Researcher: The site on this rhodanese from Alphaproteobacteria mixes hydrophobic side chains with charged and polar ones, across a helix, a strand and nearby loops. How does a small helical binder cover the greasy parts while satisfying the groups that would otherwise face water?

The target sequence is: MTKTIKEMLEEANTVVPVISPQDAFDLQKQGALIIDTREIEEVKKSGKVKGAYHIPRGLIEFQNKITNPNGIEDFSPENTIILYCAAGGRAALAGKALNDLGFNSVFNLGGFNDWTSANLPIEKED

The starting minibinder, of 72 residues, is: SRARAEELERVRERGRKPIGKVPMPLQLRLVRLFRDAEDNINNARLFEKYMSLAREELAKVERVAEEIRRAQ

Modeller: Structures and outcomes here are computed rather than measured, each effect coming from a comparison of predicted interfaces. At the start, the binder's second helix supplies most of the contact. Its Met24 rests on the target's Pro17, Ser105 and Phe107, its Leu28 on Ile19, Asp23 and Phe107, and its Val31 on Asp26 and Leu27. Binder Gln27, Arg32 and Arg35 add polar interactions, while the binder's own Ile19, in the first helix, meets target Gln30. Each design is compared with the incumbent, the best sequence so far.

Researcher: What happens with Arg35 to Glu, in the second helix?

Modeller: It is computed to be unfavorable, so the starting design stays. Arg35 lies against target Gln22 and forms salt bridges with Asp23 and Asp26. With glutamate, the binder has no reliable predicted placement. The likely reason is that a negative charge now faces an acidic patch that the arginine complements.

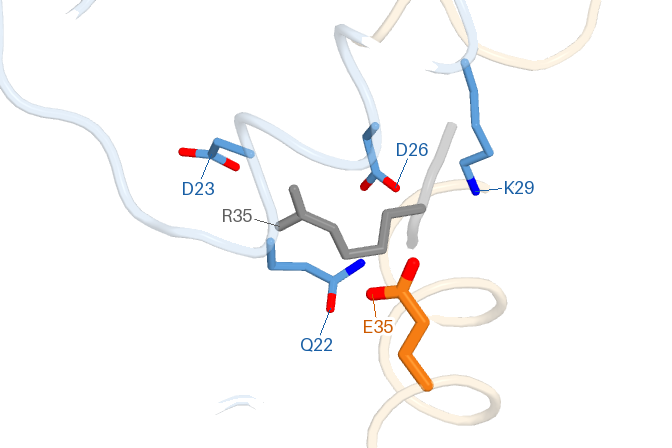
Arg35 to Glu laid onto the earlier design's pose, with the old side chain gray, the new one orange, and target Gln22, Asp23, Asp26 and Lys29 blue. These views use one predicted model apiece and draw its polar contacts as dashes; the description keeps to bonds found in a majority of the models.

Researcher: And Asp36 to Glu in the second helix, together with Lys60 to Glu in the third?

Modeller: The pair is expected to help, and both mutations carry forward in the new incumbent. Neither position touches the target consistently, before or after. Elsewhere, binder Arg16 gains a hydrogen bond to the backbone of target Lys29 and packs against Gln30, while binder Arg12 comes near the like charge of Lys29. The benefit may be indirect, and it cannot be assigned to either mutation alone.

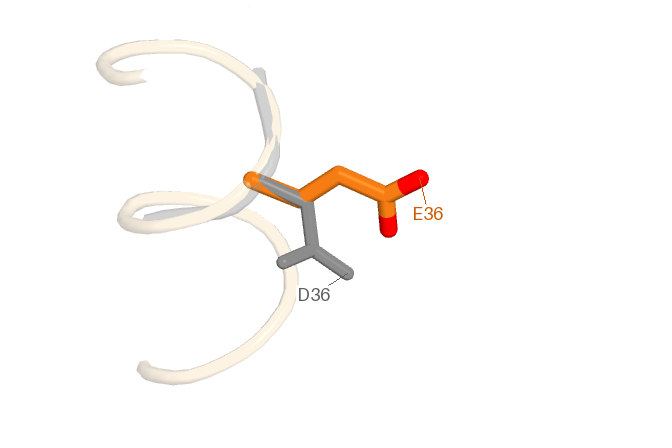
Asp36 to Glu, with no target residue near enough to draw.

Researcher: What about Gly20 to Ser, in the first helix?

Modeller: In this incumbent it is expected to hurt, and it is not kept. Gly20 makes a backbone-to-backbone hydrogen bond with target Glu78, and the serine design has no dependable pose. Serine can make backbone hydrogen bonds too, so the contacts leave the result unexplained.

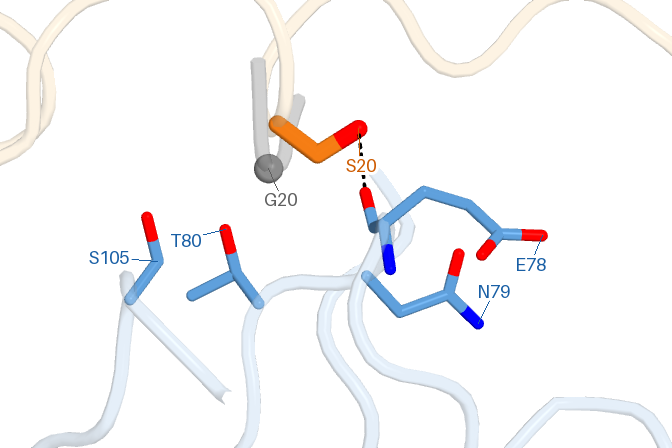
Gly20 to Ser beside target Glu78, Asn79, Thr80 and Ser105.

Researcher: How does Phe34 to Leu fare, in the second helix?

Modeller: It is computed to be about neutral, and the incumbent keeps phenylalanine. The ring lies against target Gln30, whereas the smaller leucine only grazes it. That suggests this bit of packing contributes little.

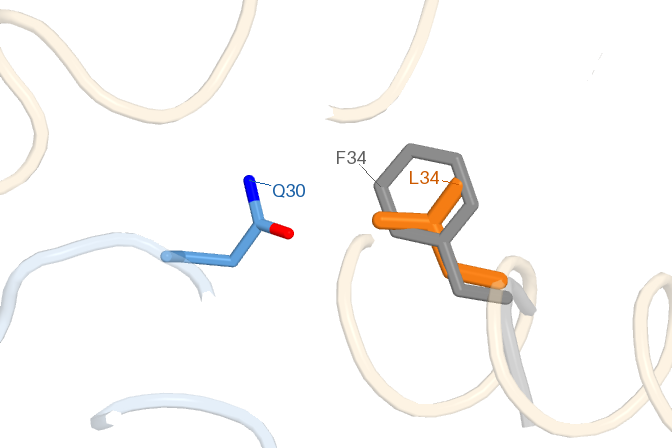
Phe34 to Leu next to target Gln30.

Researcher: What does Arg16 to Tyr do, in the first helix?

Modeller: That mutation is computed to be unfavorable and is dropped. Arginine reaches the backbone of target Lys29 and lies along Gln30, but with tyrosine the binder's position is uncertain. A rigid ring may be a poor substitute for a flexible chain tipped with hydrogen bond donors.

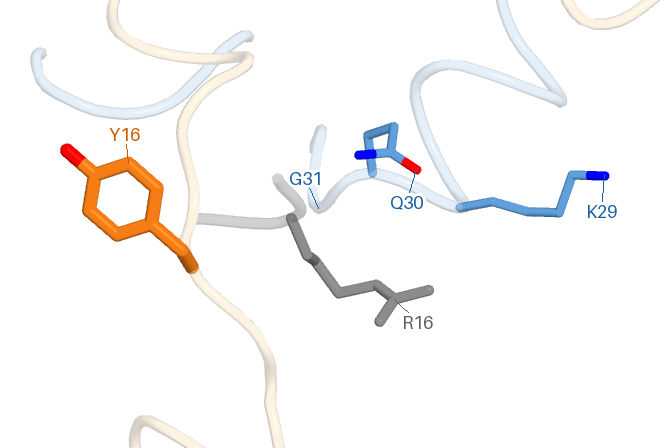
Arg16 to Tyr laid onto the earlier design's pose, near target Lys29, Gln30 and Gly31.

Researcher: And Leu28 to Lys, in the second helix?

Modeller: It is expected to hurt badly, so leucine stays. Leu28 sits against target Ile19, Asp23 and Phe107, and no trustworthy complex is predicted with lysine. Despite the nearby aspartate, placing a charge against the hydrophobic isoleucine and phenylalanine probably costs too much in lost hydration.

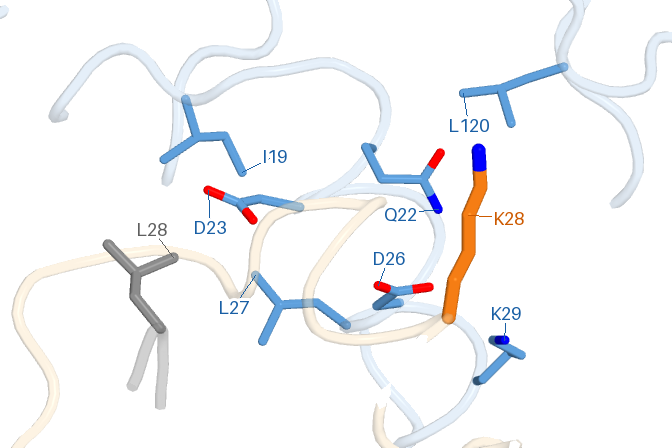
Leu28 to Lys laid onto the earlier design's pose, with target residues including Ile19, Asp23, Asp26 and Leu27.

Researcher: What about Leu28 to Tyr?

Modeller: This is also computed to be strongly unfavorable and is discarded. Leucine's packing on target Ile19 and Phe107 gives way to an unresolved pose. Tyrosine is uncharged but longer, flatter and tipped with a hydroxyl, so the spot seems to call for a compact shape as well as nonpolar character.

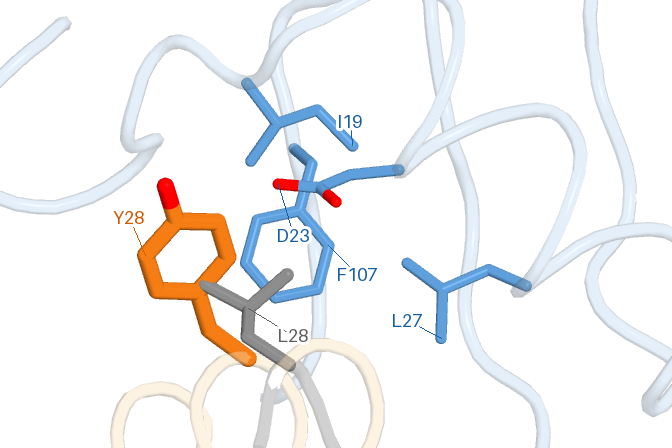
Leu28 to Tyr among target Ile19, Asp23, Leu27 and Phe107.

Researcher: How does Arg16 to Leu compare with the incumbent?

Modeller: It is expected to hurt, and arginine remains. Leucine cannot make the side-chain hydrogen bond to the backbone of target Lys29, and it only brushes Gln30. The backbone bond between binder Gly20 and target Glu78 disappears too. Taken with the tyrosine result, this suggests that arginine's reach and hydrogen bonding help seat the first helix.

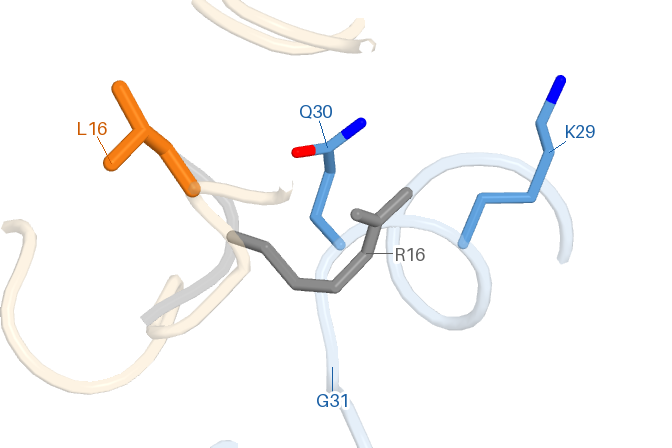
Arg16 to Leu near target Lys29, Gln30 and Gly31.

Researcher: Suppose Gly20 to Arg comes with Met24 to Trp?

Modeller: The combination is computed to be unfavorable, and neither is kept. The incumbent has Gly20 bonded to target Glu78 and Met24 fitted against Pro17, Ser105 and Phe107, while this design cannot be placed with confidence. Both mutations add bulk, so crowding is plausible, but their effects cannot be separated.

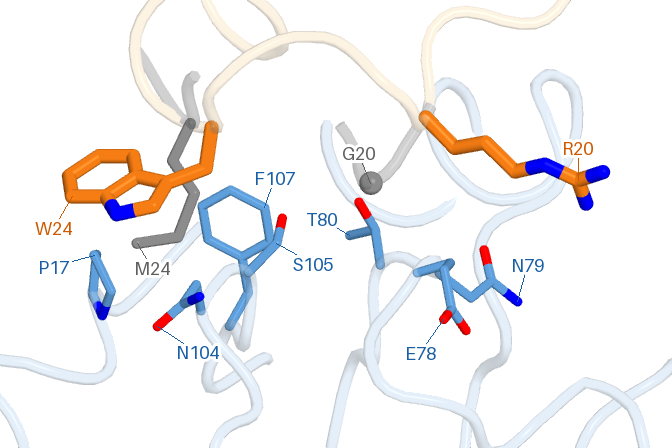
Met24 to Trp and Gly20 to Arg, with target residues including Pro17, Glu78, Ser105 and Phe107.

Researcher: What comes of Gln27 to Ser, in the second helix?

Modeller: It is expected to hurt a great deal, so glutamine stays. Gln27 hydrogen bonds to target Thr80 and Ser105, linking a loop and a strand. The serine design has no settled pose. Serine is polar too, but probably too short to span those partners.

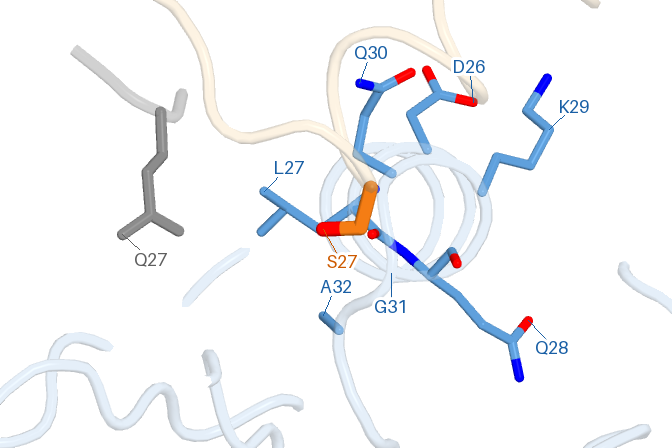
Gln27 to Ser laid onto the earlier design's pose, with target residues including Asp26, Leu27 and Gln30.

Researcher: And Gly20 to Lys with Met24 to Tyr?

Modeller: Together they are computed to be strongly unfavorable, and the incumbent stands. No reliable arrangement replaces glycine's bond to target Glu78 and methionine's packing around Pro17 and Phe107. An aromatic ring may fit that surface less well than flexible methionine, though the lysine could equally be responsible.

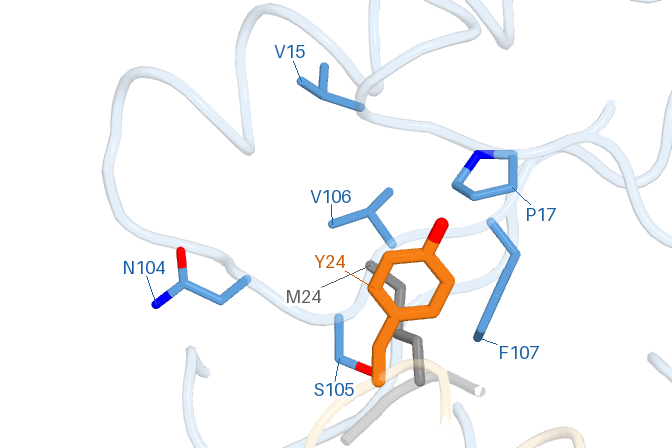
Met24 to Tyr, with target residues including Val15, Pro17, Ser105 and Phe107.

Researcher: What about Gly20 to Ile with Val31 to Ser?

Modeller: This pair is expected to hurt severely and is set aside. In the incumbent, Val31 covers target Asp26 and Leu27 and Gly20 meets Glu78, but the new design's docking is uncertain. Serine gives up nonpolar surface, and isoleucine adds a branched side chain beside the target loop. Either or both could account for the loss.

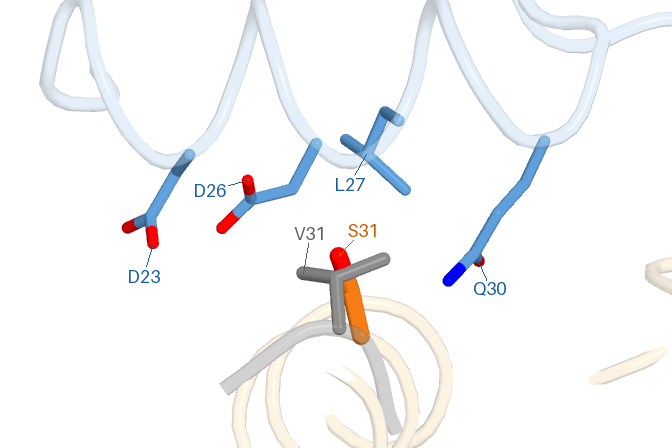
Val31 to Ser facing target Asp23, Asp26, Leu27 and Gln30.

Researcher: How do Arg16 to Asn and Gly20 to Lys do together?

Modeller: They are computed to be unfavorable, so neither carries forward. Both original residues hydrogen bond to the target's backbone, Arg16 at Lys29 and Gly20 at Glu78, and no convincing pose emerges once they are replaced. Asparagine may lack arginine's reach, although this design does not isolate that effect.

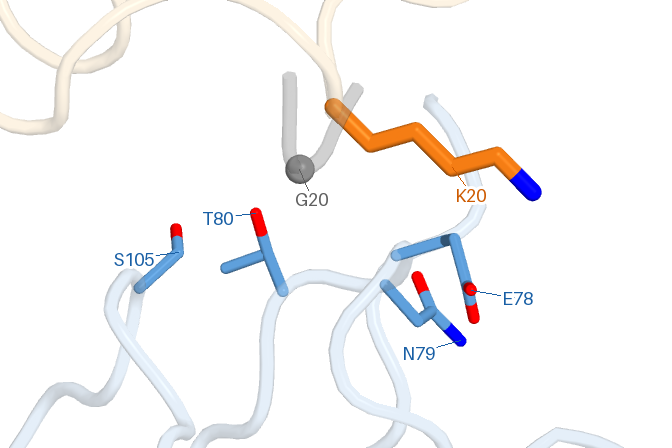
Gly20 to Lys beside target Glu78, Asn79, Thr80 and Ser105.

Researcher: What does Gln27 to Tyr give?

Modeller: It is computed to be highly unfavorable, and glutamine is retained. In place of the hydrogen bonds to target Thr80 and Ser105, there is no well-defined interface. With both a small and a large hydroxyl-bearing residue faring poorly, the position appears to depend on glutamine's length and amide geometry.

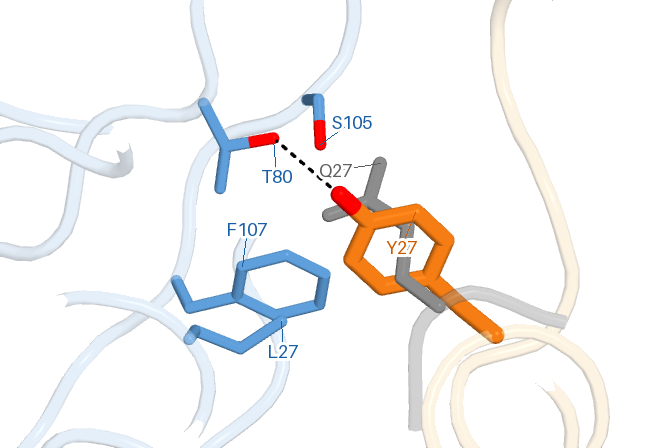
Gln27 to Tyr among target Leu27, Thr80, Ser105 and Phe107.

Researcher: And Val31 to Leu?

Modeller: The mutation is expected to hurt and is not adopted. Valine nestles against target Asp26 and Leu27, while the leucine design lacks a dependable placement. Both side chains are hydrophobic, so size or branching is the likely issue, with perhaps too little room between the helices for leucine.

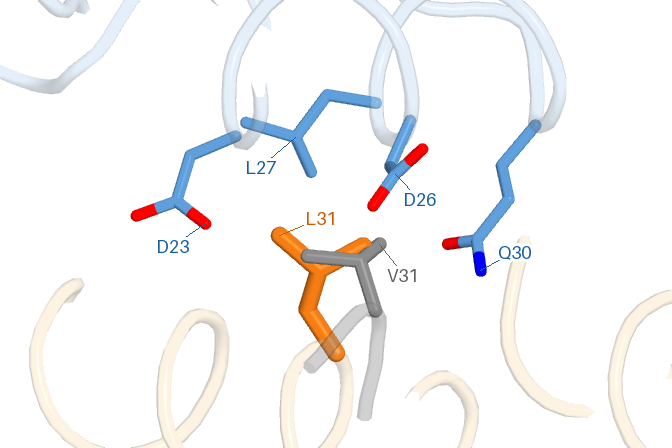
Val31 to Leu facing target Asp23, Asp26, Leu27 and Gln30.

Researcher: What happens with Arg12 to Lys, in the first helix, plus Leu28 to His?

Modeller: That design is computed to be very unfavorable, leaving the incumbent in place. Arg12 sits near the positive charge of target Lys29 and hydrogen bonds through its own backbone to Gln30, while Leu28 covers target Ile19 and Phe107. The new contacts cannot be predicted reliably. A poor fit for polar histidine would agree with the other Leu28 replacements, but the lysine may contribute.

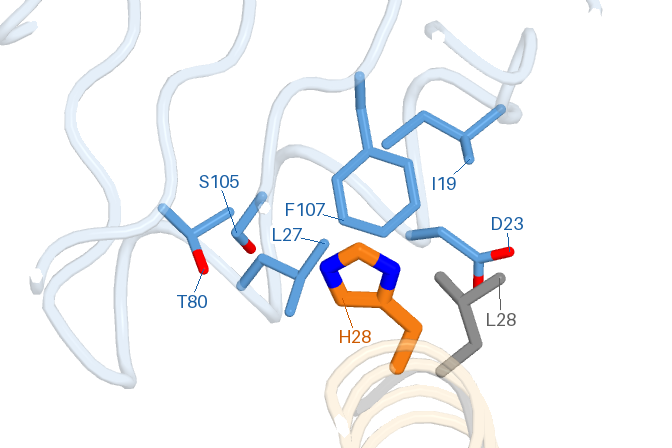
Leu28 to His laid onto the earlier design's pose, with target residues including Ile19, Asp23, Leu27 and Phe107.

Researcher: What about Pro18 to His, in the first helix?

Modeller: It is expected to help greatly, and this design becomes the incumbent. Proline only grazes target Glu78, and histidine has no consistent target contact. Elsewhere, new packing appears between binder Ile19 and target Leu27, binder Val31 and target Gln30, and binder Arg35 and target Asp26. Meanwhile Gly20 and Arg35 lose their hydrogen bonds to the target's backbone, at Glu78 and Gln22 respectively. Proline restricts the backbone and lacks the amide hydrogen that helices use, so replacing it may let the binder settle differently. Whether histidine in particular matters is unknown.

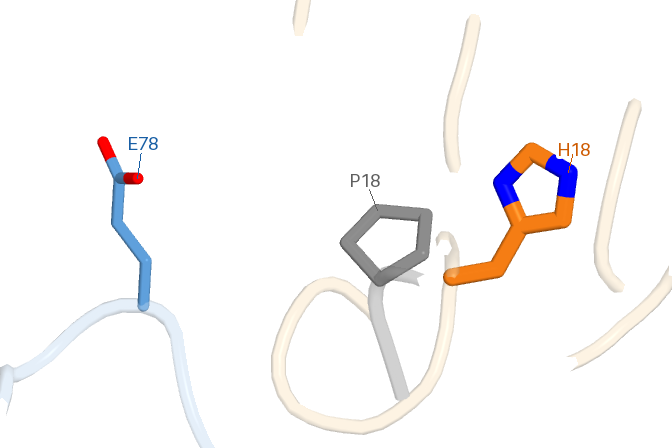
Pro18 to His near target Glu78.

Researcher: How does Gly20 to Ser fare in this incumbent?

Modeller: Here it is computed to be favorable, and it carries forward. Glycine now only skims target Pro77 through Thr80 and Ser105, whereas serine hydrogen bonds to the backbone of Glu78 and rests on Asn79. Binder Arg35 regains its bond to the backbone of target Gln22, though binder Ile19 loses its packing on Leu27. The same mutation is expected to hurt when position 18 is proline. Replacing that proline plausibly changes how this stretch meets the target loop, leaving a gap that serine can fill.

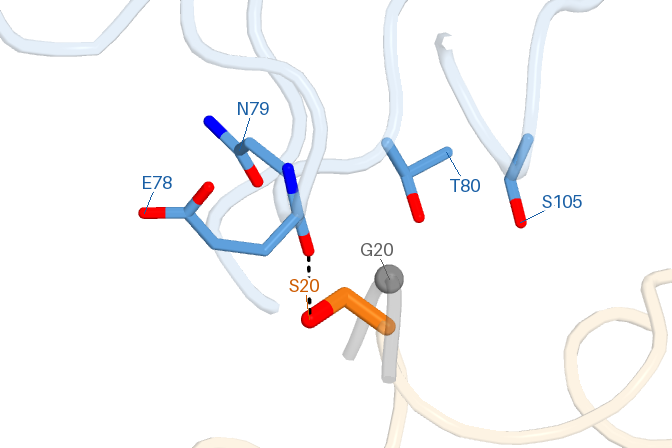
Gly20 to Ser with target Glu78, Asn79, Thr80 and Ser105.

Researcher: And Val22 to Lys, in the loop between the first and second helices?

Modeller: It is expected to hurt substantially, so valine stays. Valine makes only glancing contact with target Ser105, and the lysine design has no reliable pose. So light a contact does not explain so large an effect, though valine may help shape the binder's own loop.

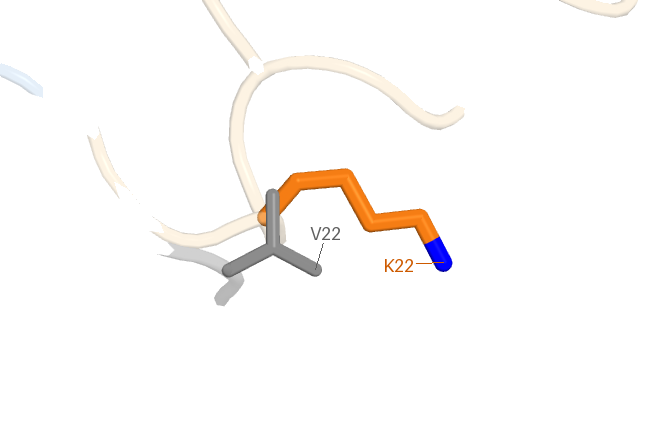
Val22 to Lys, with no target residue close enough to show.

Researcher: Which design is best overall?

Modeller: The one carrying Pro18 to His, Gly20 to Ser, Asp36 to Glu and Lys60 to Glu. It is computed to be far more favorable than the start and has a confidently predicted interface, although whether it really binds is unknown.

Its sequence is: SRARAEELERVRERGRKHISKVPMPLQLRLVRLFREAEDNINNARLFEKYMSLAREELAEVERVAEEIRRAQ

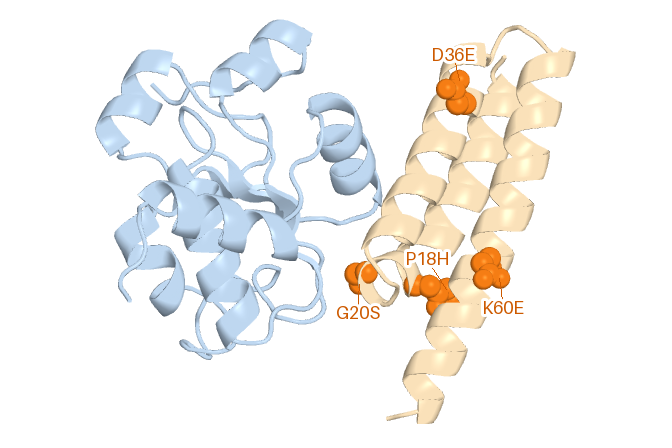
The whole final complex, with the target pale blue, the binder pale orange and the side chains that differ from the start as orange spheres.

Researcher: So what does this target want from a binder?

Modeller: The predictions favor a helix with closely fitted nonpolar side chains: Leu28 against target Ile19 and Phe107, a small Val31 against target Leu27, and Met24 against target Pro17 and Phe107, though the evidence for methionine comes only from paired mutations. Beside them, they favor a Gln27 amide linking target Thr80 and Ser105, and a positive Arg35 facing target Asp23 and Asp26. Binder Arg32 and Glu38 form modelled salt bridges with target Asp23 and Lys29 respectively, but no mutation probes them.

In the first helix, they favor a long hydrogen bond donor, Arg16, reaching the backbone of target Lys29. They also prefer histidine to proline at position 18 and, with that in place, a small polar Ser20 against the target's Glu78 loop. Position 34 accepts leucine about as well as phenylalanine.

On the binder, the predictions argue against an acid at 35, charged or aromatic residues at 28, serine or tyrosine at 27, extra bulk at 31, leucine or tyrosine at 16, and lysine at 22.